Shaping a nanobody against an HTH arsR-type domain-containing protein

This site poses a mixed chemical problem: exposed backbone and polar side chains need hydrogen-bond partners once water is displaced, while nearby nonpolar rings need covering. The target is an HTH arsR-type domain-containing protein from Fluviicola sp. RIFCSPHIGHO2_12_FULL_43_24, and the binder is a 117-residue nanobody. All structures and outcomes here are computed, with no affinity measurements to back them.

Target sequence: MGASKIKVFTASQKSFARVAKAIGHPARVAIIQHLSKENSATNTTLIELTNLSKATVHQHLQELVSAGLIAGTFIGNRHYYRLLPSAFERIENLKRVIGI

Starting nanobody: QVQLQESGGGLVQPGGSLRLSCAASGFASSPYIMRWYRQAPGEEREFVAFISPYSLYTNYADSVKGRFTISRDNGKNTLYLQMNSLKPEDTAVYFCVAQGETQPSSWGQGTQVTVSS

Here is the predicted structure of the unmutated complex.
């Protein structure tokens, strides 16, 4: 009976790392703070907010999407982003994993 | 599918206090972000306050910081806005808003707050 799969890290350690990495940049923090005040925002608004290139903001948005913190939706030819309520459950789980 | 009903609005003198409530129903087991917005006649809706699903993070418009407090009772699915030191500029229709995982967000019908002598 051989085990060919070795778990190096727990699921909670991996989830912690994914969320922490996603929020570990000042531009991504600024995007999250803006979306806490606005129901949604276009990518154009977020480019203006951060004063970064379109390509750089796109990369930041994809990092936040991949971590499950925000979601994007097309309405017509505009790309809107919003904060996901489940992001706060993920943030709360960070505290639990590290004991704070 | 979420239904929201505000209450607690009314007429109050400057410097007075008012507590708004928002009863929410139709929640699935998903978390919701809750917000208060307000709209004065002839003006655009403006953000007032934000609270996260588990009451761990709040944020306020600069114009109300230190005077207003958002809170929620997850056991009763009720959102509150405690409004202290009210000013005539706070006169507006106040809306609660629930943002779930999917669009669109759910809006209440609004409750009128009038601050006048």
């Amino acid at each position: 009976m051989g085990a060919s799969k070795i778990k190096v890290f727990t699921a909670s350690q991996k989830s912690f790392a994914r969320v922490a990495k996603a929020i570990g940049h000042p531009a991504r923090v600024a995007i999250i703070q803006h979306l806490s005040k606005e129901n949604s925002a276009t990518n154009t608004t977020l480019i203006e907010l951060t004063n970064l290139s379109k390509a750089t903001v796109h990369q930041h948005l994809q990092e936040l999407v991949s971590a499950g913190l925000i979601a994007g939706t097309f309405i017509g030819n505009r790309h809107y982003y919003r904060l996901l309520p489940s992001a706060f459950e993920r943030i709360e789980n960070l505290k639990r994993v590290i004991g704070i | 599918q979420v239904q929201l009903q505000e209450s607690g609005g009314g007429l109050v003198q400057p410097g007075g206090s008012l507590r708004l409530s928002c009863a929410a129903s139709g929640f699935a087991s998903s978390p919701y972000i809750m917000r208060w917005y307000r709209q004065a006649p002839g003006e655009e809706r403006e953000f007032v306050a934000f609270i996260s699903p588990y009451s761990l993070y709040t944020n306020y418009a600069d114009s109300v910081k230190g005077r207003f407090t958002i809170s929620r009772d997850n056991g009763k699915n009720t959102l509150y806005l405690q409004m202290n030191s009210l000013k005539p500029e706070d006169t507006a229709v106040y809306f609660c808003v629930a943002q779930g995982e999917t669009q669109p967000s759910s809006w209440g019908q609004g409750t009128q707050v009038t601050v006048s002598s």

Numbering runs sequentially along each chain rather than by an antibody scheme. Target residues are labelled as such; all others belong to the binder. Each round makes swaps in the template, the best design so far.

1. What follows from P31N and Y32W in CDR1, Y54S in CDR2 and Q99I in CDR3? P31 rests on target P85, which Y32 grazes; Y54 meets target E89, and Q99 hydrogen-bonds to the backbone of target L83. Prediction: A large loss in predicted affinity. The variant cannot be placed reliably, so no new contacts are available to explain it.

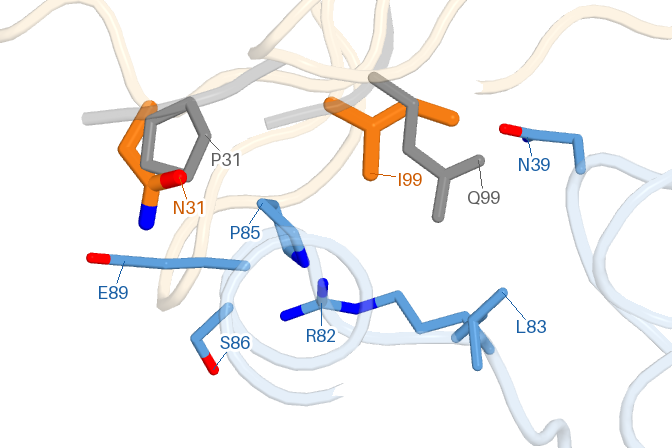
Q99I and P31N near target L83 and P85, with old side chains gray, new ones orange and target residues blue. Each close-up shows one of several predicted models, with close polar atoms joined by dashes; some don't hold up in repeat predictions, and the text doesn't count them.

2. How do P31S and G100H fare? P31 lies against target P85, and the backbone of G100, in CDR3, hydrogen-bonds to target R82. Prediction: The pair is expected to hurt greatly. No dependable complex emerges. Glycine allows tight turns and close approaches, which histidine may obstruct.

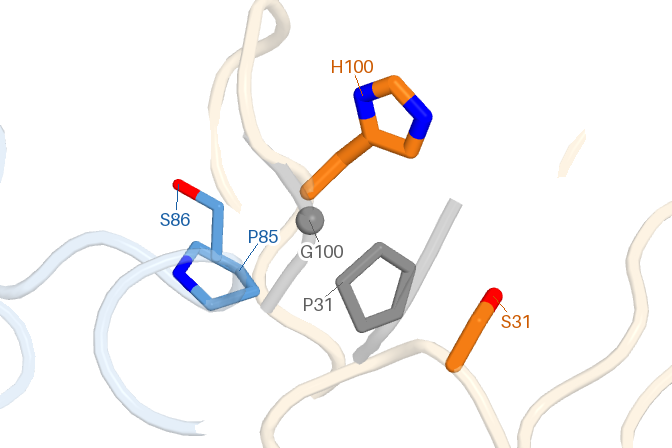
G100H and P31S beside target P85 and S86.

3. What about N59E in CDR2 with E101F in CDR3? N59 hydrogen-bonds to target S36. E101 bonds to both backbone and side chain of target S86, touches target L84 and P85, and holds target R82 through its own backbone. Prediction: Predicted affinity is far lower. The binder's position becomes uncertain, plausibly because phenylalanine cannot accept the hydrogen bonds that a carboxylate does.

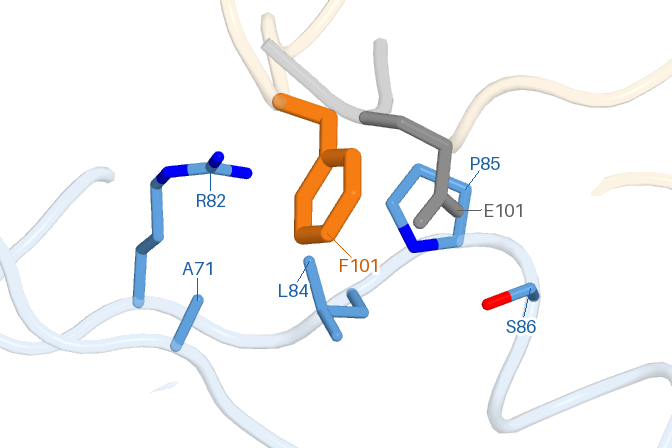
E101F overlaid on the template complex, near target R82, L84, P85 and S86.

4. What happens with S52L, P53M, E101F and S105L? In CDR2, S52 and P53 sit against target F88, with P53 also on target P85. In CDR3, E101 bonds to target R82 and S86, and S105 to target N39. Prediction: The modelled interface deteriorates sharply. No reliable arrangement is found. Lost polar partners or crowding around target F88 could each contribute.

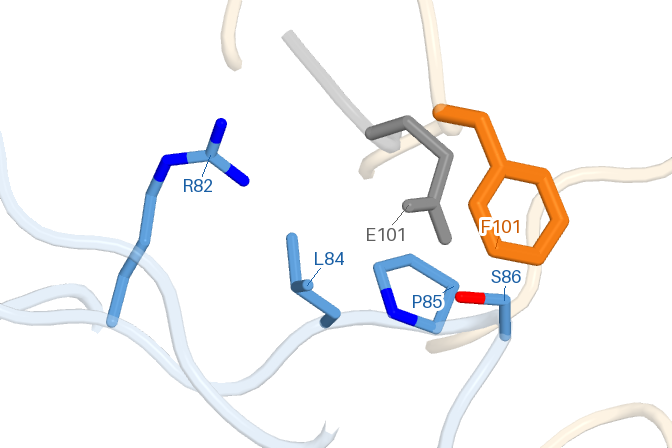
E101F superimposed on the template complex beside target R82, P85 and S86.

5. How does P31S do alongside S105N? P31 contacts target P85, and S105 hydrogen-bonds to target N39. Prediction: A predicted gain, and both swaps enter the template. S31 only brushes target P85, while N105 keeps the bond to target N39. Framework Y37 gains a bond to that residue's backbone, perhaps outweighing E101's lost contact with target L84. Since P31S is tolerated here, G100H looks the likelier cause in round 2.

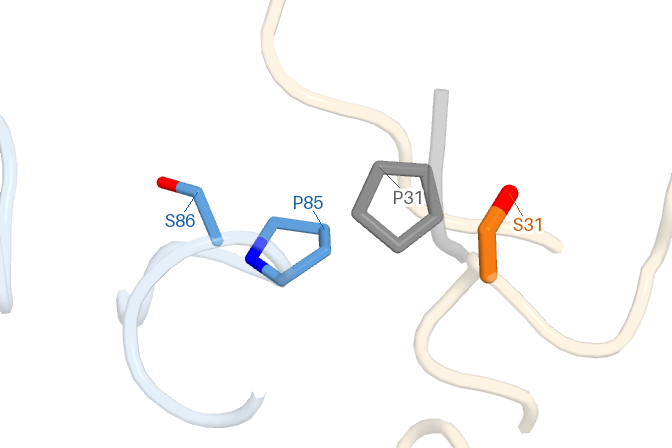
P31S next to target P85 and S86.

6. What comes of Y32W with Q99S? Y32 has no stable partner, and Q99 bonds to the backbone of target L83. Prediction: These swaps are predicted to weaken binding. Both new residues merely skim target P85, and the backbone bond disappears. N59 also loses target S36, and Q103 loses target R82, although N105 settles against target N39. The losses may go uncompensated in this setting, but neither swap can be singled out.

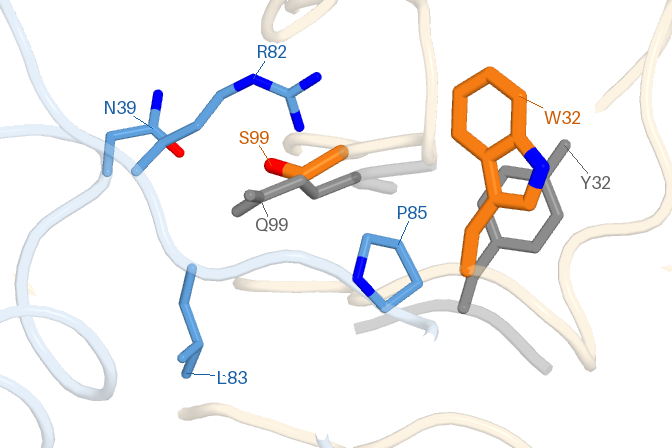
Q99S and Y32W with target N39, R82, L83 and P85.

7. Where do S52F, N59S and E101K lead? S52 touches target F88, N59 engages target S36 and K37, and E101 bonds to target R82 and S86. Prediction: A large predicted loss. The complex has no trustworthy geometry. Lysine reverses the charge near target R82 and replaces a hydrogen-bond acceptor with a donor, which probably contributes.

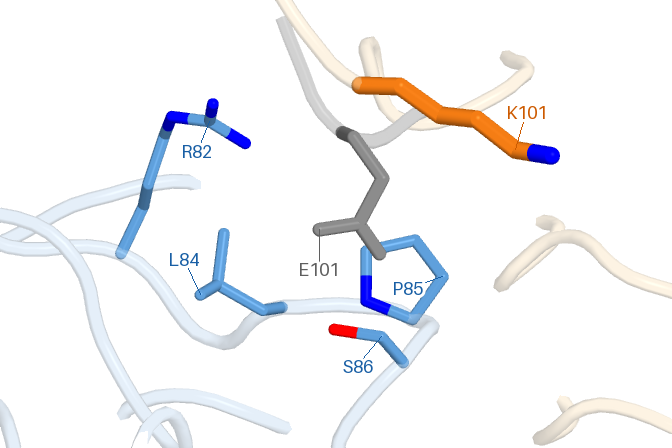
E101K laid over the template complex, near target R82 and S86.

8. What is the effect of F50V, Q99S and Q103D? F50, in CDR2, lies against target S36, L83 and F88. Q99 bonds to the backbone of target L83, and Q103 leans on target R82. Prediction: Predicted affinity is higher, and all three swaps carry forward. V50 and S99 make only glancing contacts, but the D103 backbone bonds to target R82. R35, in CDR1, gains a bond to the backbone of target K37 while losing one to target N39, and N59 loses its bond to target S36. Smaller side chains may let the surfaces settle together differently.

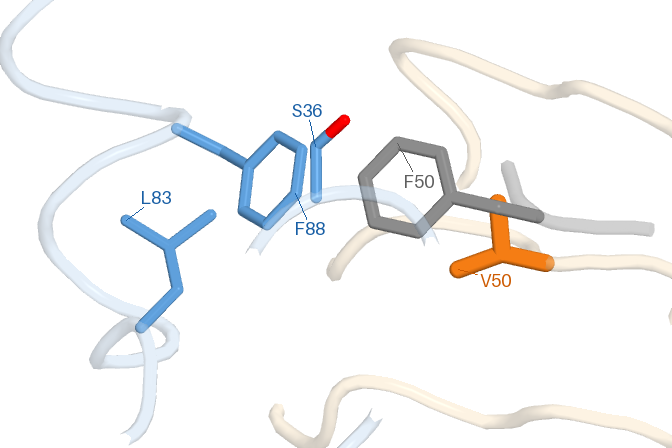
F50V among target S36, L83 and F88.

9. How does the template respond to P53M, V97S and T102E? P53 covers target P85 and F88; in CDR3, V97 grazes target N39 and T102 grazes target R82. Prediction: The modelled interface deteriorates greatly. M53 meets target E89 instead, S97 bonds to target N39, and E102 stays peripheral. Among other shifts, R35 and Y37 lose their bonds to target E38. New bonds elsewhere apparently cannot repay this and the loss of proline's compact fit.

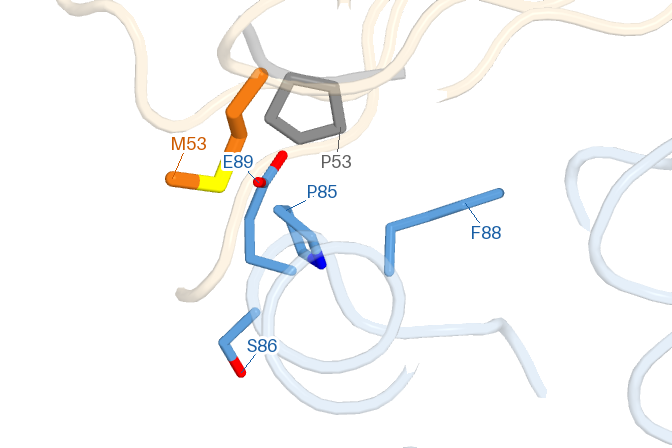
P53M with target P85, S86, F88 and E89.

10. What do P53V, L56K, N59W and E101L bring? In CDR2, P53 contacts target P85 and F88, L56 meets target E92, and N59 brushes target K37. E101 bonds to target R82 and S86. Prediction: The set is expected to hurt badly. No binding geometry is assigned with confidence. Leucine, like phenylalanine and lysine, offers no side-chain acceptor for target S86, one possible cause among several.

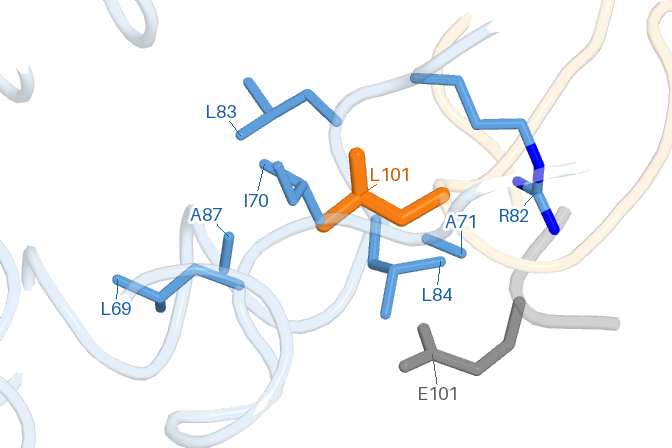
E101L overlaid on the template complex, near target R82, L83 and L84.

11. What results from V50A and L56I? V50 lightly touches target S36, and L56 rests on target E92. Prediction: Predicted affinity is about the same, so the template stays. A50 still skims target S36, while I56 has no lasting contact. Y57 and N59 gain bonds to target E92 and S36 respectively, and R35 loses one to the backbone of target S36. These changes may cancel out.

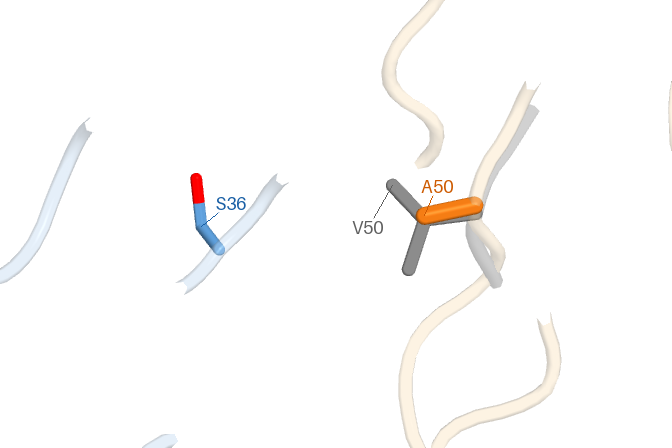
V50A beside target S36.

12. How do S31Y, R35S, G100W and E101K play out? S31 grazes target P85, and R35 bonds along the backbone of target L35, S36, K37 and E38. G100 and E101 hold target R82, with E101 also bonding to target S86. Prediction: Computed affinity is much lower. The nanobody finds no dependable seat. Serine is probably too short to replace arginine's spread of hydrogen-bond donors, though the CDR3 swaps are also suspect.

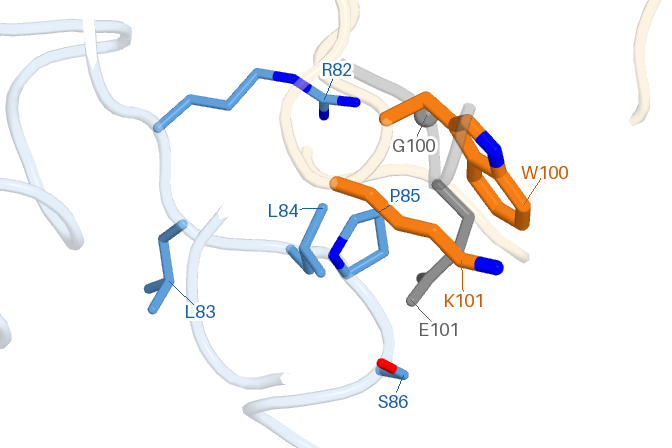
E101K and G100W superimposed on the template complex, near target R82, P85 and S86.

13. What about Y32S with L56F? Y32 lacks a regular partner, while L56 contacts target E92. Prediction: Modelled binding is essentially unchanged, and neither swap is kept. S32 brushes target P85, and F56 spreads across target F88, E89 and E92. Extra coverage of this partly charged helix seems to be worth little.

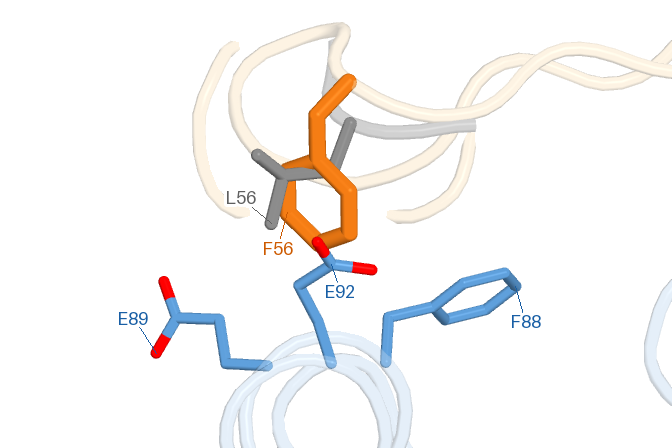
L56F against target F88, E89 and E92.

14. What follows from S29F, Y32W, L56G and N105G? S29 and Y32, in CDR1, make no persistent contact. L56 touches target E92, and N105 lies against target N39, bonding to its backbone. Prediction: The modelled interface improves, and this variant becomes the template. F29 and W32 remain unengaged, and both glycines make only faint contact. R35, S99 and the P104 backbone gain bonds to target N39, while Y37 loses one. Glycine at 105 may make room for this rearrangement, but it is not tested alone.

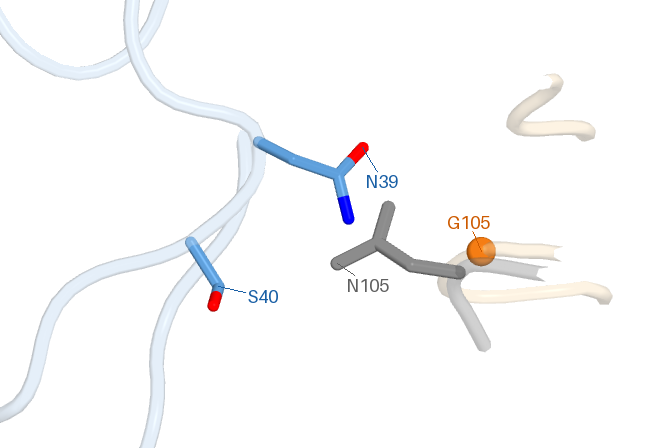
N105G near target N39 and S40.

15. Where do S30R, V50F, G56L and D103Q take the design? S30, in CDR1, has no steady partner. V50 skims target S36 and K37, G56 target E92, and D103 target R82. Prediction: A predicted loss. F50 presses on target S36 and F88, Q103 stays marginal, and R30 and L56 find no stable contact. Several contacts appear elsewhere, but R35 loses its bond to the backbone of target S36. That also happens harmlessly in round 11, so the contacts do not readily explain the result.

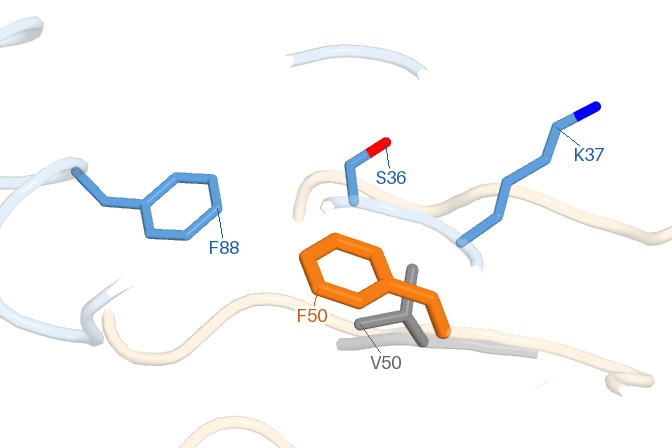
V50F with target S36, K37 and F88.

16. What do S52P, P104T and G105L do? S52 contacts target F88. P104 rests on target R82 and bonds through its backbone to target N39, which G105 brushes. Prediction: Together they are predicted to weaken binding severely. The complex cannot be modelled reliably. Exchanging proline and glycine may reshape CDR3 beside target N39, while a new proline could distort CDR2.

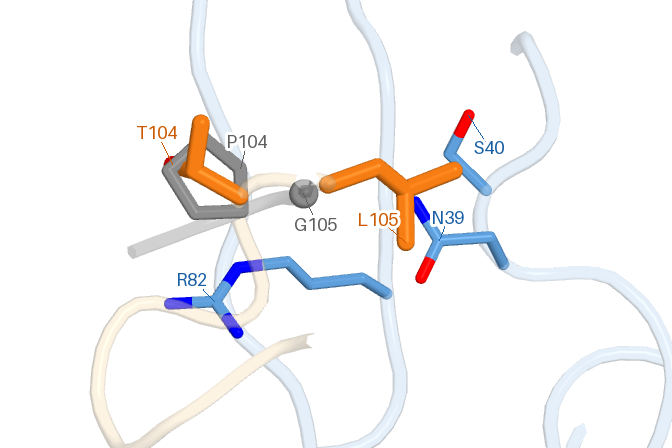
P104T and G105L laid over the template complex, near target N39, S40 and R82.

17. How do R35L, Y54F, E101R and P104F fare? R35 bonds along target L35 through N39, and Y54 grazes target E89. E101 bonds to target R82 and S86, while P104 engages target N39 and R82. Prediction: Predicted affinity falls steeply. No credible placement remains, probably because polar anchors on both sides of the site are removed at once.

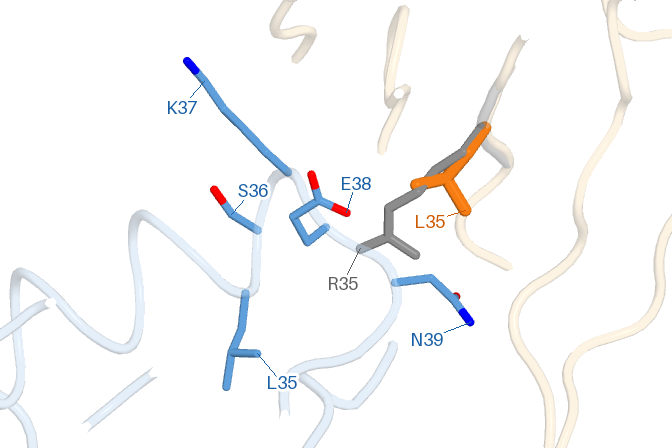
R35L overlaid on the template complex beside target L35 through N39.

18. What comes of G56Y, N59K and S99G? G56 skims target E92, N59 lies against target K37, and S99 bonds to target N39. Prediction: A large predicted loss, leaving the template unchanged. The new contacts cannot be established. K59 may repel target K37, and G99 lacks a hydroxyl to offer target N39.

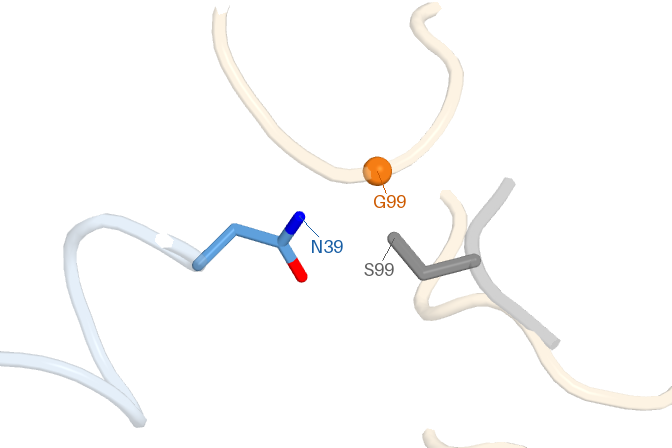
S99G next to target N39.

The best design overall comes from round 14, with predicted binding far better than at the start. Relative to the starting nanobody, it carries S29F, P31S, Y32W, F50V, L56G, Q99S, Q103D and S105G.

Final nanobody: QVQLQESGGGLVQPGGSLRLSCAASGFAFSSWIMRWYRQAPGEEREFVAVISPYSGYTNYADSVKGRFTISRDNGKNTLYLQMNSLKPEDTAVYFCVASGETDPGSWGQGTQVTVSS

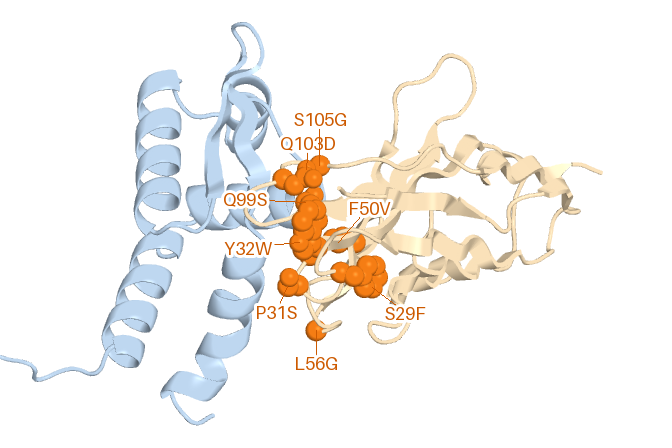
The whole final complex, with the target pale blue, the binder pale orange and side chains that differ from the start as orange spheres.

The predictions favor two polar anchors: arginine at 35, donating hydrogen bonds to the backbone of target L35 through E38, and glutamate at 101, accepting them from target S86. The backbones of G100 and E101 hold target R82, while Y37, S99 and the P104 backbone surround target N39. I33, S52, P53 and Y57 cover the patch formed by target P85 and F88, and F47 and a neutral N59 lie against target K37.

Small side chains at 50, 56 and 105 suit the best model, and added contact from 56 brings no evident benefit. The predictions argue against replacing R35 or E101, adding bulk at 100, disturbing S52 or P53, or placing a charge at 59. Because every round combines swaps, these preferences remain inferences about individual positions.